# Side-chain variants of a minibinder against NudJ

The target was the bacterial phosphatase NudJ: MSDRSYPSRPILAVSTAVIRAGKMLVAQRANPPGRGLYSLPGGLVEVGETLGEAAARELMEEVGVRAEPIGLVGARDIIGRDGEDRVERHFVVVTYAARWLAGEGELTPEASDIRWVDLDEMAGLATTDGLADVARAAFALARSAPGAA

The starting design was a 67-residue minibinder: SEVDRLLAELKRQVDILVNGKFNASEKDARFAEISDVYQKALALADPEGRKYAVSVMEEAAKQDPFV

Modelled complex:
Amino acid sequence: MSDRSYPSRPILAVSTAVIRAGKMLVAQRANPPGRGLYSLPGGLVEVGETLGEAAARELMEEVGVRAEPIGLVGARDIIGRDGEDRVERHFVVVTYAARWLAGEGELTPEASDIRWVDLDEMAGLATTDGLADVARAAFALARSAPGAA
Amino acid sequence: SEVDRLLAELKRQVDILVNGKFNASEKDARFAEISDVYQKALALADPEGRKYAVSVMEEAAKQDPFV
Repeated sequence: MSDRSYPSRPILAVSTAVIRAGKMLVAQRANPPGRGLYSLPGGLVEVGETLGEAAARELMEEVGVRAEPIGLVGARDIIGRDGEDRVERHFVVVTYAARWLAGEGELTPEASDIRWVDLDEMAGLATTDGLADVARAAFALARSAPGAA
Repeated sequence: SEVDRLLAELKRQVDILVNGKFNASEKDARFAEISDVYQKALALADPEGRKYAVSVMEEAAKQDPFV
């Protein structure tokens, strides 16, 4: 039973743009929503976690990667309505850019493919909407952050 | 050819998603079918067919921020 449908309040989620040597980690969604599209690893923030803790946990669980946050890319609202104009889904997703520390990326039940891509390579993938804009912002943060490499 | 049929089916299914009114669960189910057709088309497509298939999937992705 999904406790995420018809929620009584917005559900907080986090995703992470992990940057390594001029490339960003993307994972192919194995399950709905958007099965088959490449997107950022991420998931729901659990009660008691900071955003950073949730980001780190989801990176390890979903793709087996450790990374150090370097900046906030932004937040976006994801609101889906049914045919009777009722709010069926409501997420607020906070996205961080992060510098890679360890792990190559691992397939899991949630990720059917893992890639490290630059913007040109990303253009050849079917991605979730807006991923290229997120990637541009994350690359910019990585270039301007102290200790960026 | 089979790849031409799959690419046409992909476009047809995406057009239904784009032009219809569906709740989130209905969109998820339709996107799963679309993804199956897409994967089959990618397995057979030449580079131009792959570019077309990617562009069609991106149309679908723009219609639902969940995807």

The site combined the target's strands, bearing L37, I78, E88 and R89, with its loops around R35, D82 and T127. The binder faced it with helices 2 and 3 and the adjoining loops. All structures and effects on binding were computed, and none was tested experimentally.

Each variant was compared with the parent sequence, the best design at that point. Numbered positions always refer to the binder.

## Helix 3 and the interface loops

The first variant combined A to D at position 61, which had packed on target L37, with K to R at position 62, which had grazed target D129. Its predicted association with the target was strongly disfavored relative to the parent sequence. No reliable pose emerged. A carboxylate may have been poorly tolerated beside leucine, although the swaps were not separated.

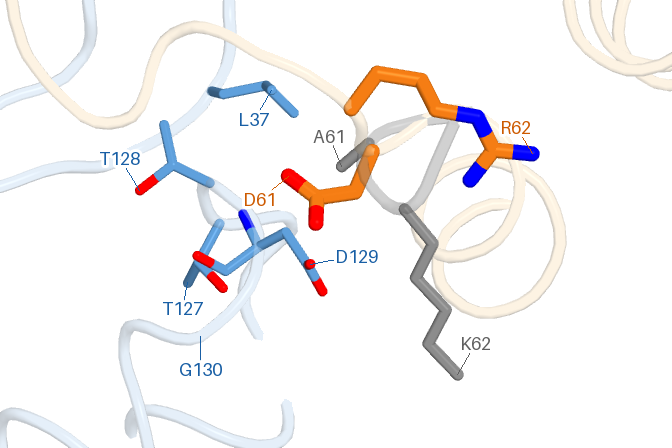
A to D at position 61 and K to R at position 62, overlaid on the parent pose near target L37 and D129, with old side chains gray, new ones orange and target residues blue. Dashes in these pictures mark polar contacts in a single prediction; the description keeps to bonds found in a majority of the models.

K to N at position 62 altered only the lysine near target D129. Benchmarked against the parent sequence, this variant ranked far lower for predicted binding and could not be placed with confidence. The long, positive side chain may have mattered more than its light contact suggested.

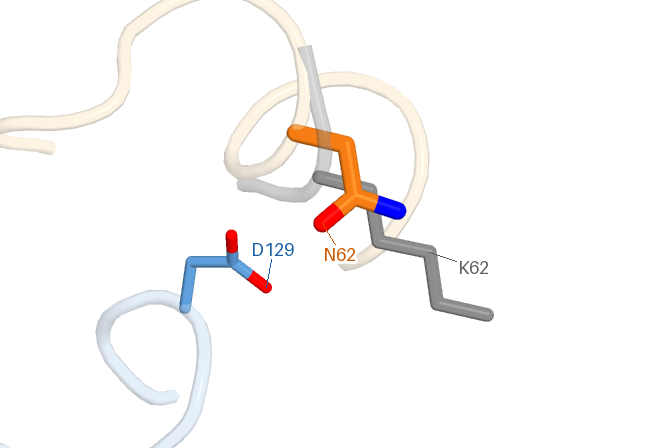
K to N at position 62, beside target D129.

N to R at position 23 replaced a loop residue lying against target D82 and E88, while D to Y at position 36 replaced a salt-bridge partner of target R35. On this prediction, the pair would make binding weaker. The pose was uncertain, but losing the salt bridge may have outweighed any attraction between the new arginine and the target's acids.

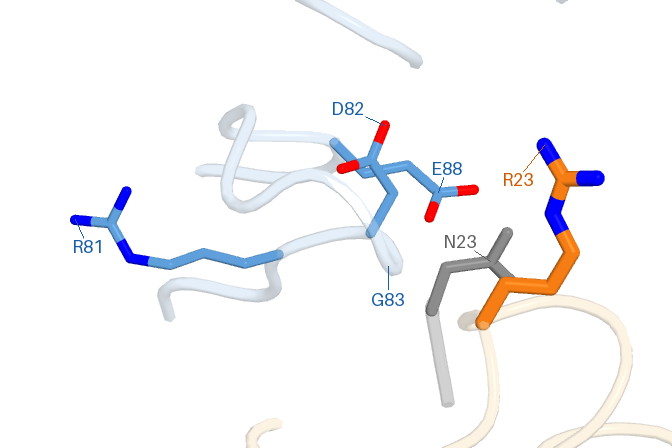
N to R at position 23, near target D82 and E88.

A to K at position 61, facing target L37, came with F to L at position 66, whose ring had touched target P33, I78, G80 and R89. Weaker binding was computed, with no dependable geometry. Either a long, charged side chain beside the target's leucine or the loss of the ring could have been responsible.

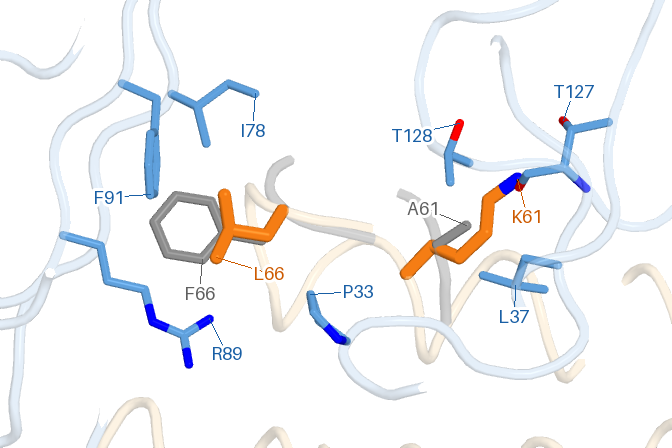
A to K at position 61 and F to L at position 66, among target P33, L37, I78 and R89.

Y to F at position 38 was paired with Q to T at position 39. The tyrosine had rested on target A126, and the glutamine had brushed target Q28 and G36. With both applied, binding was expected to go down. No trustworthy pose showed whether the missing tyrosine hydroxyl or the shorter, branched threonine mattered more.

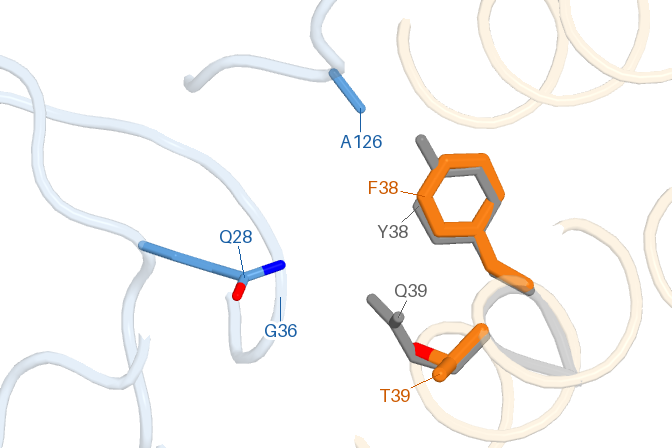
Y to F at position 38 and Q to T at position 39, overlaid on the parent pose near target Q28, G36 and A126.

D to Y at position 36, opposite target R35, was next joined by F to E at position 66, against target P33, I78, G80 and R89. For this binder, modeled association was heavily disfavored relative to the parent sequence. Its placement was unresolved, but it plausibly both lost a salt bridge and brought a charge onto a partly nonpolar surface.

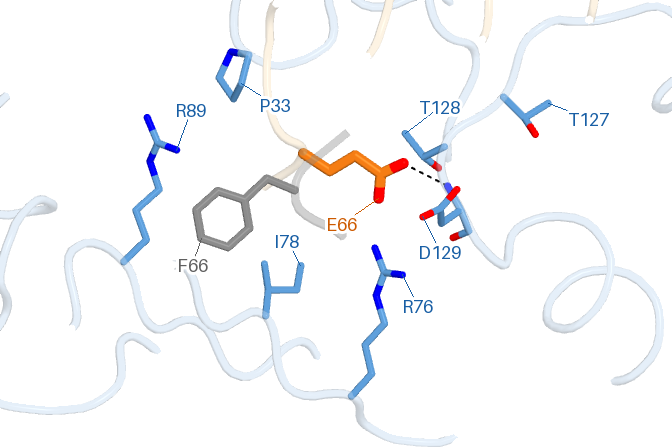
F to E at position 66, near target P33, I78, R89 and D129.

S to Y at position 25, marginally in contact with target E88, accompanied F to Y at position 66, on the patch around target I78. The variant ranked below the parent sequence for predicted binding and gave no clear pose. Both swaps added bulk, which might have crowded the interface.

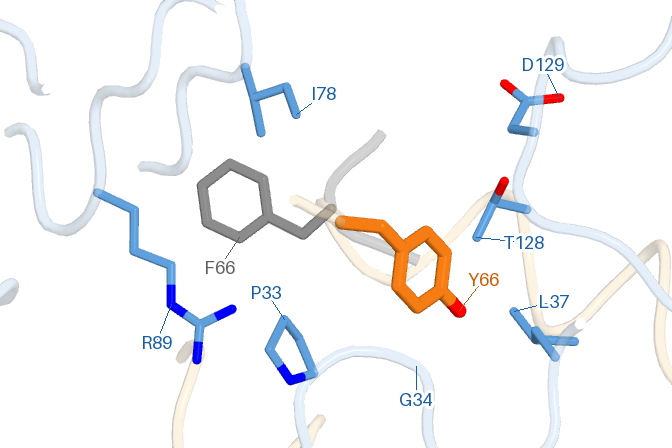
F to Y at position 66, near target P33, L37, I78 and T128.

## The helical faces around target R35 and L37

F to E at position 22 and Q to G at position 39 changed residues that had only skimmed the target, at R81 and at Q28 and G36 respectively. Together they were predicted to make binding weaker. No contacts could be assigned reliably, though glycine may have destabilized helix 2.

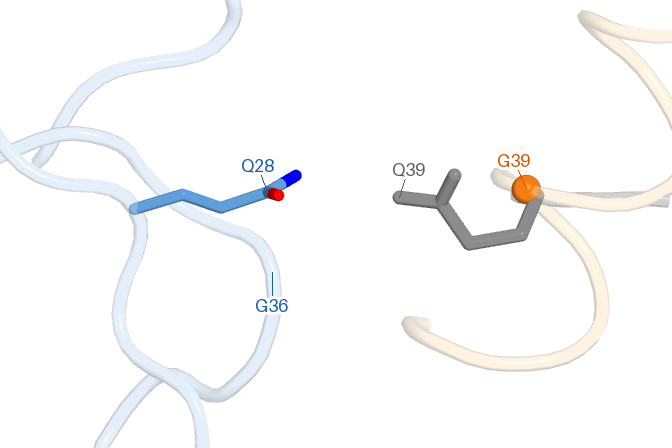
Q to G at position 39, overlaid on the parent pose beside target Q28 and G36.

A to L at position 61 enlarged the residue on target L37 while keeping it nonpolar. Much weaker binding was computed, without a credible pose. Since the aspartate and lysine variants had also fared poorly, the simplest inference was that this position had room only for a small side chain.

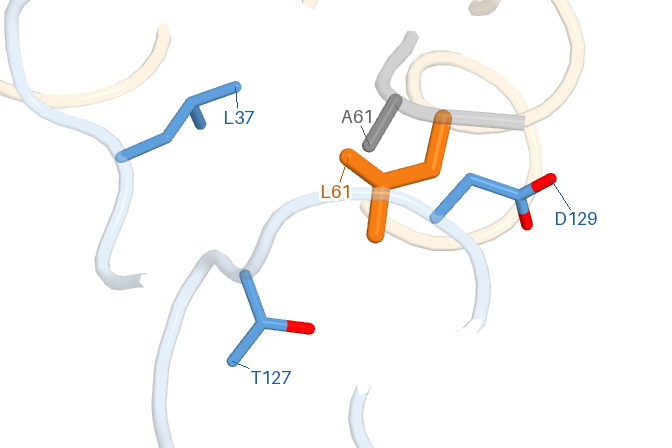
A to L at position 61, near target L37, T127 and D129.

F to E at position 22, at the edge of target R81, returned with S to W at position 35, where serine had hydrogen-bonded to the backbone of target R35. With these swaps, binding was expected to fall sharply. The geometry was uncertain, but tryptophan probably could not fit where a small hydroxyl had approached the main chain.

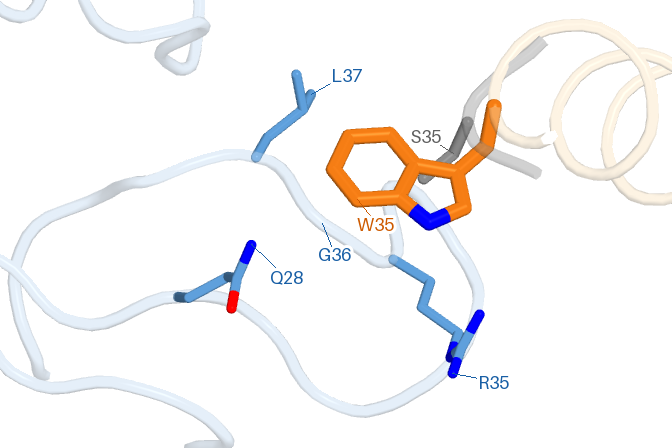
S to W at position 35, near target R35, G36 and L37.

A to P at position 24 was combined with A to E at position 32. The first alanine had touched target E88 and R89 and made a backbone hydrogen bond to the former, while the second had scarcely reached target R35. Predicted association was strongly favored over the parent sequence, and both swaps were carried forward.

The proline lay against target G80, R81, E88 and R89, and binder S25 now supplied the backbone bond to target E88. The glutamate packed on target P32 and R35, engaging the arginine through a salt bridge and a backbone hydrogen bond. Proline may have stiffened the start of helix 2 while glutamate complemented the target's charge, but their contributions were not isolated.

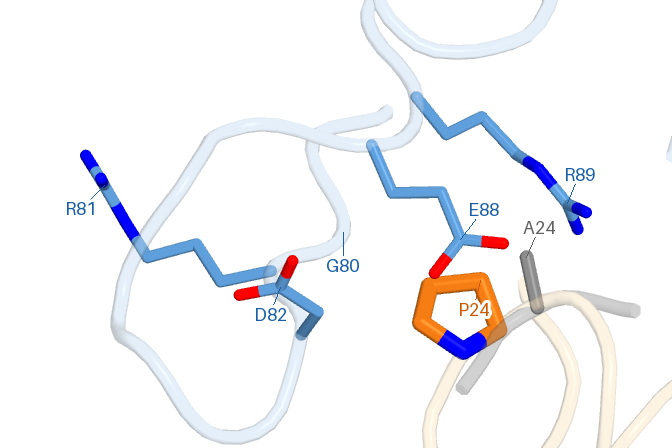
A to P at position 24, among target G80, R81, E88 and R89.

P to D at position 24 replaced that proline on target G80, R81, E88 and R89, and D to F at position 28 replaced the acid bridged to target R89. Against the new parent sequence, the variant ranked far lower for modeled binding. The aspartate hydrogen-bonded to the backbone of target R81, and the phenylalanine met target P32 and P33. These contacts apparently could not offset the loss of the salt bridge, part of the proline's packing and the bond from binder S25 to target E88.

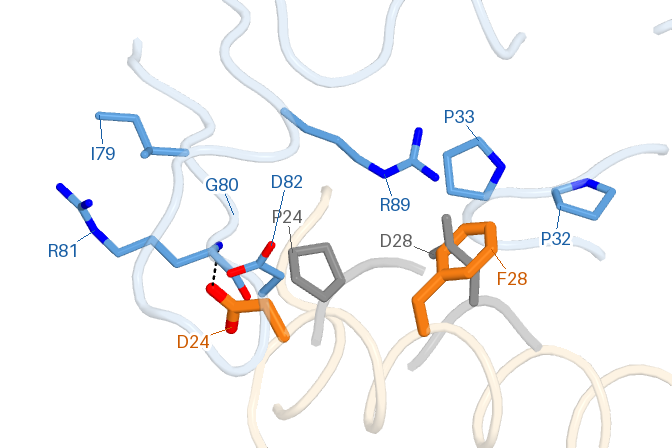
P to D at position 24 and D to F at position 28, near target P32, P33, R81 and R89.

## The C-terminal tail and neighboring helical contacts

M to Q at position 57 came with V to W at position 67. The methionine had touched target L37 and A126, and the valine had rested on target F91 with its backbone bonded to target R29. On this prediction, the swaps would make binding much weaker. No convincing pose was found, leaving lost nonpolar packing and an oversized terminal residue as possible causes.

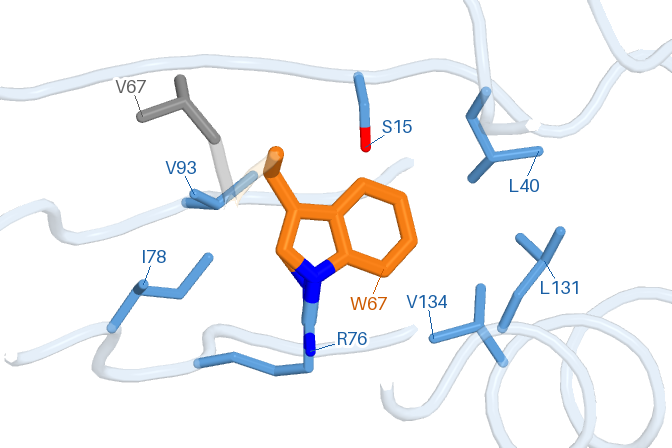
V to W at position 67, near target R76, I78 and V93.

F to V at position 66 was made alone. In the current parent sequence, the phenylalanine had contacted target L37 and T128, with a backbone hydrogen bond to target R76. Tighter binding was computed, and the swap was retained. The valine packed on target R29, P33 and T128, although that backbone bond disappeared, as did one from binder E58 to target T127. A compact, branched, nonpolar side chain seemed to fit better than the ring.

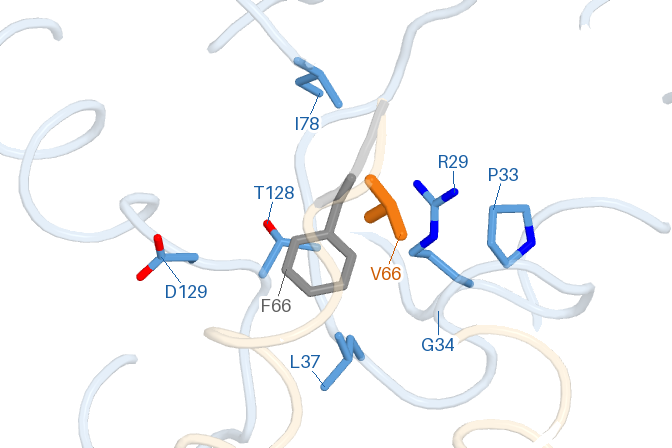
F to V at position 66, among target R29, P33, L37 and T128.

M to F at position 57 put a ring where methionine had met target L37 and A126. Binding was expected to stay about flat, and the parent sequence was kept. The phenylalanine preserved both contacts and added target G36. Hydrogen bonds gained elsewhere may have been balanced by packing lost at positions 54 and 66.

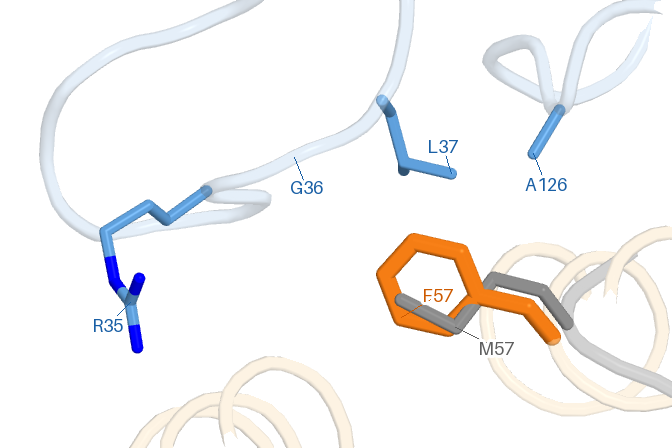
M to F at position 57, near target G36, L37 and A126.

N to S at position 23, against target D82, was paired with S to A at position 35, which had packed on target R35 and bonded to its backbone. Predicted association was on par with the parent sequence, which remained unchanged. Both new residues kept their packing partners. The hydroxyl at position 35 thus appeared dispensable, although a new hydrogen bond from binder Q39 to target R35 may have compensated.

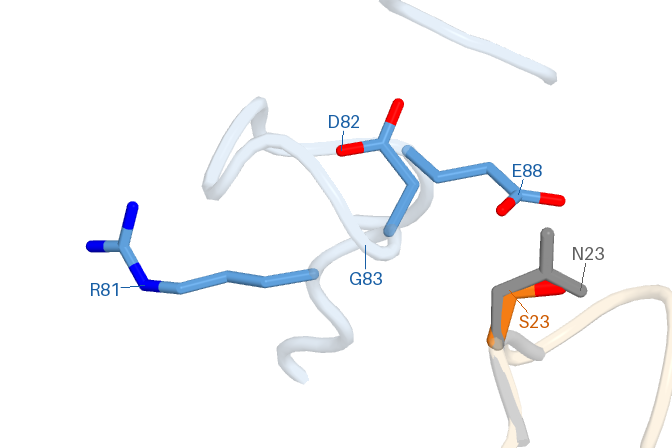
N to S at position 23, near target D82 and E88.

E to L at position 32 removed an acid bridged to target R35, and K to G at position 62 removed the lysine bordering target D129. Benchmarked against the parent sequence, the variant ranked far lower for predicted binding and had no well-defined pose. Two complementary charges had gone, and glycine may also have loosened helix 3.

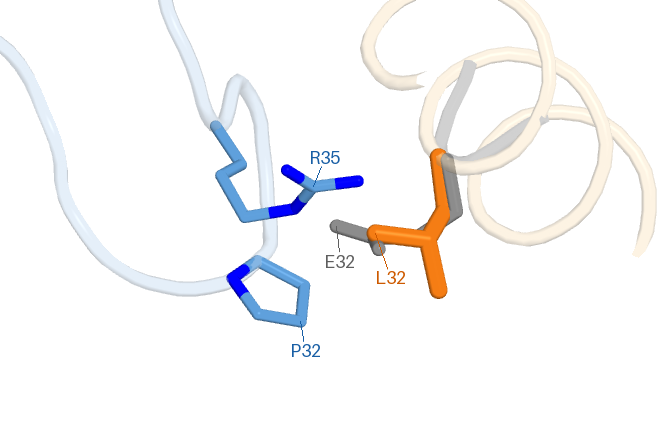
E to L at position 32, overlaid on the parent pose beside target P32 and R35.

E to Q at position 58, which had leaned on target A126, accompanied D to M at position 64, which had just reached target R89. The pair was predicted to make binding stronger and entered the parent sequence.

The glutamine hydrogen-bonded to both the backbone and side chain of target T127, whereas the methionine only grazed target G34. Binder P65, V66 and V67 gained contacts with target I78, R76 and A13 respectively, while binder M57 lost its packing. An amide, able to donate as well as accept hydrogen bonds, may have suited the target's loop, but the swap at position 64 could also have helped by repositioning the tail.

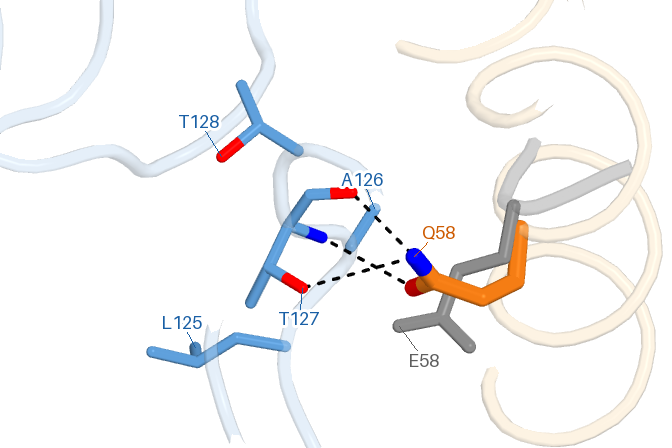
E to Q at position 58, beside target A126, T127 and T128.

V to M at position 54, on target G124 and L125, was combined with V to Q at position 66, on target R29, P33 and T128. Weaker binding was computed. Both residues kept those partners, and the glutamine added a hydrogen bond to target R29. However, binder Q58 lost its bond to the side chain of target T127, and binder V67 left target A13, suggesting that the longer side chains disturbed neighboring contacts.

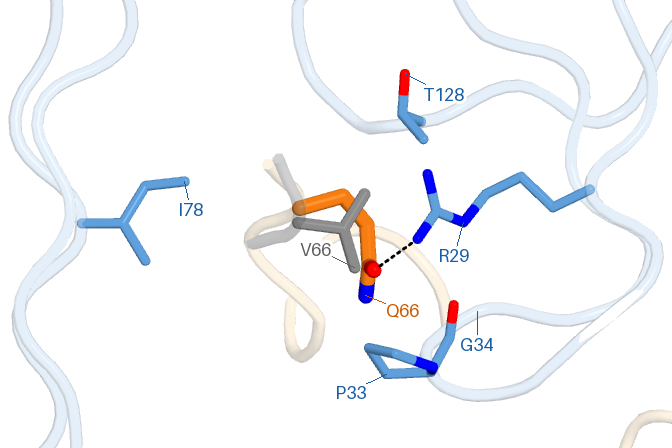
V to Q at position 66, among target R29, P33 and T128.

## The interface as a whole

The best design carried A to P at position 24, A to E at position 32, E to Q at position 58, D to M at position 64 and F to V at position 66. It had a confidently modeled interface and ranked far above the start for predicted binding.

Its sequence was: SEVDRLLAELKRQVDILVNGKFNPSEKDARFEEISDVYQKALALADPEGRKYAVSVMQEAAKQMPVV

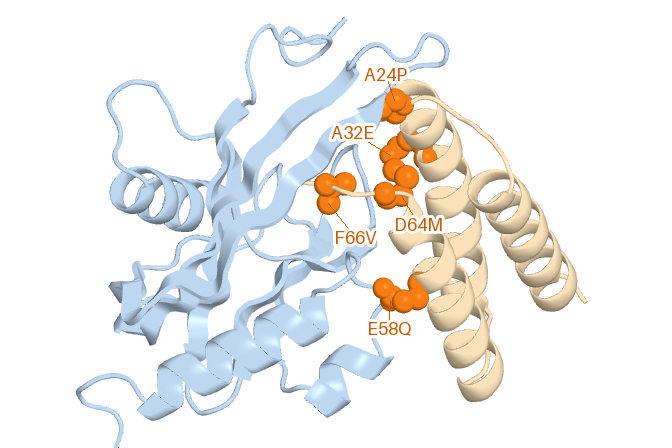
The final complex, with the target pale blue, the binder pale orange and side chains differing from the start as orange spheres.

Along binder helix 2, the predictions favored P24 together with E32, within an acidic face that set D28 against target R89, and E32 and D36 against target R35. Binder F31, never varied, and a small alanine at position 61 packed on target L37. The preferred helix 3 also offered lysine at position 62 to target D129 and glutamine at position 58 to target T127, the latter assessed only alongside binder M64. In the tail, valines at positions 66 and 67 supplied compact packing while their backbones bonded to the target's arginines.

Serine at position 23 with alanine at position 35 was tolerated, as was phenylalanine at position 57. Single swaps argued most directly against enlarging position 61 or exchanging the lysine at position 62 for a short, neutral residue. With the lesser certainty of paired swaps, the predictions also disfavored removing the helix 2 acids, introducing glycine into the helices, placing tryptophan at position 35 or 67, and making position 66 polar.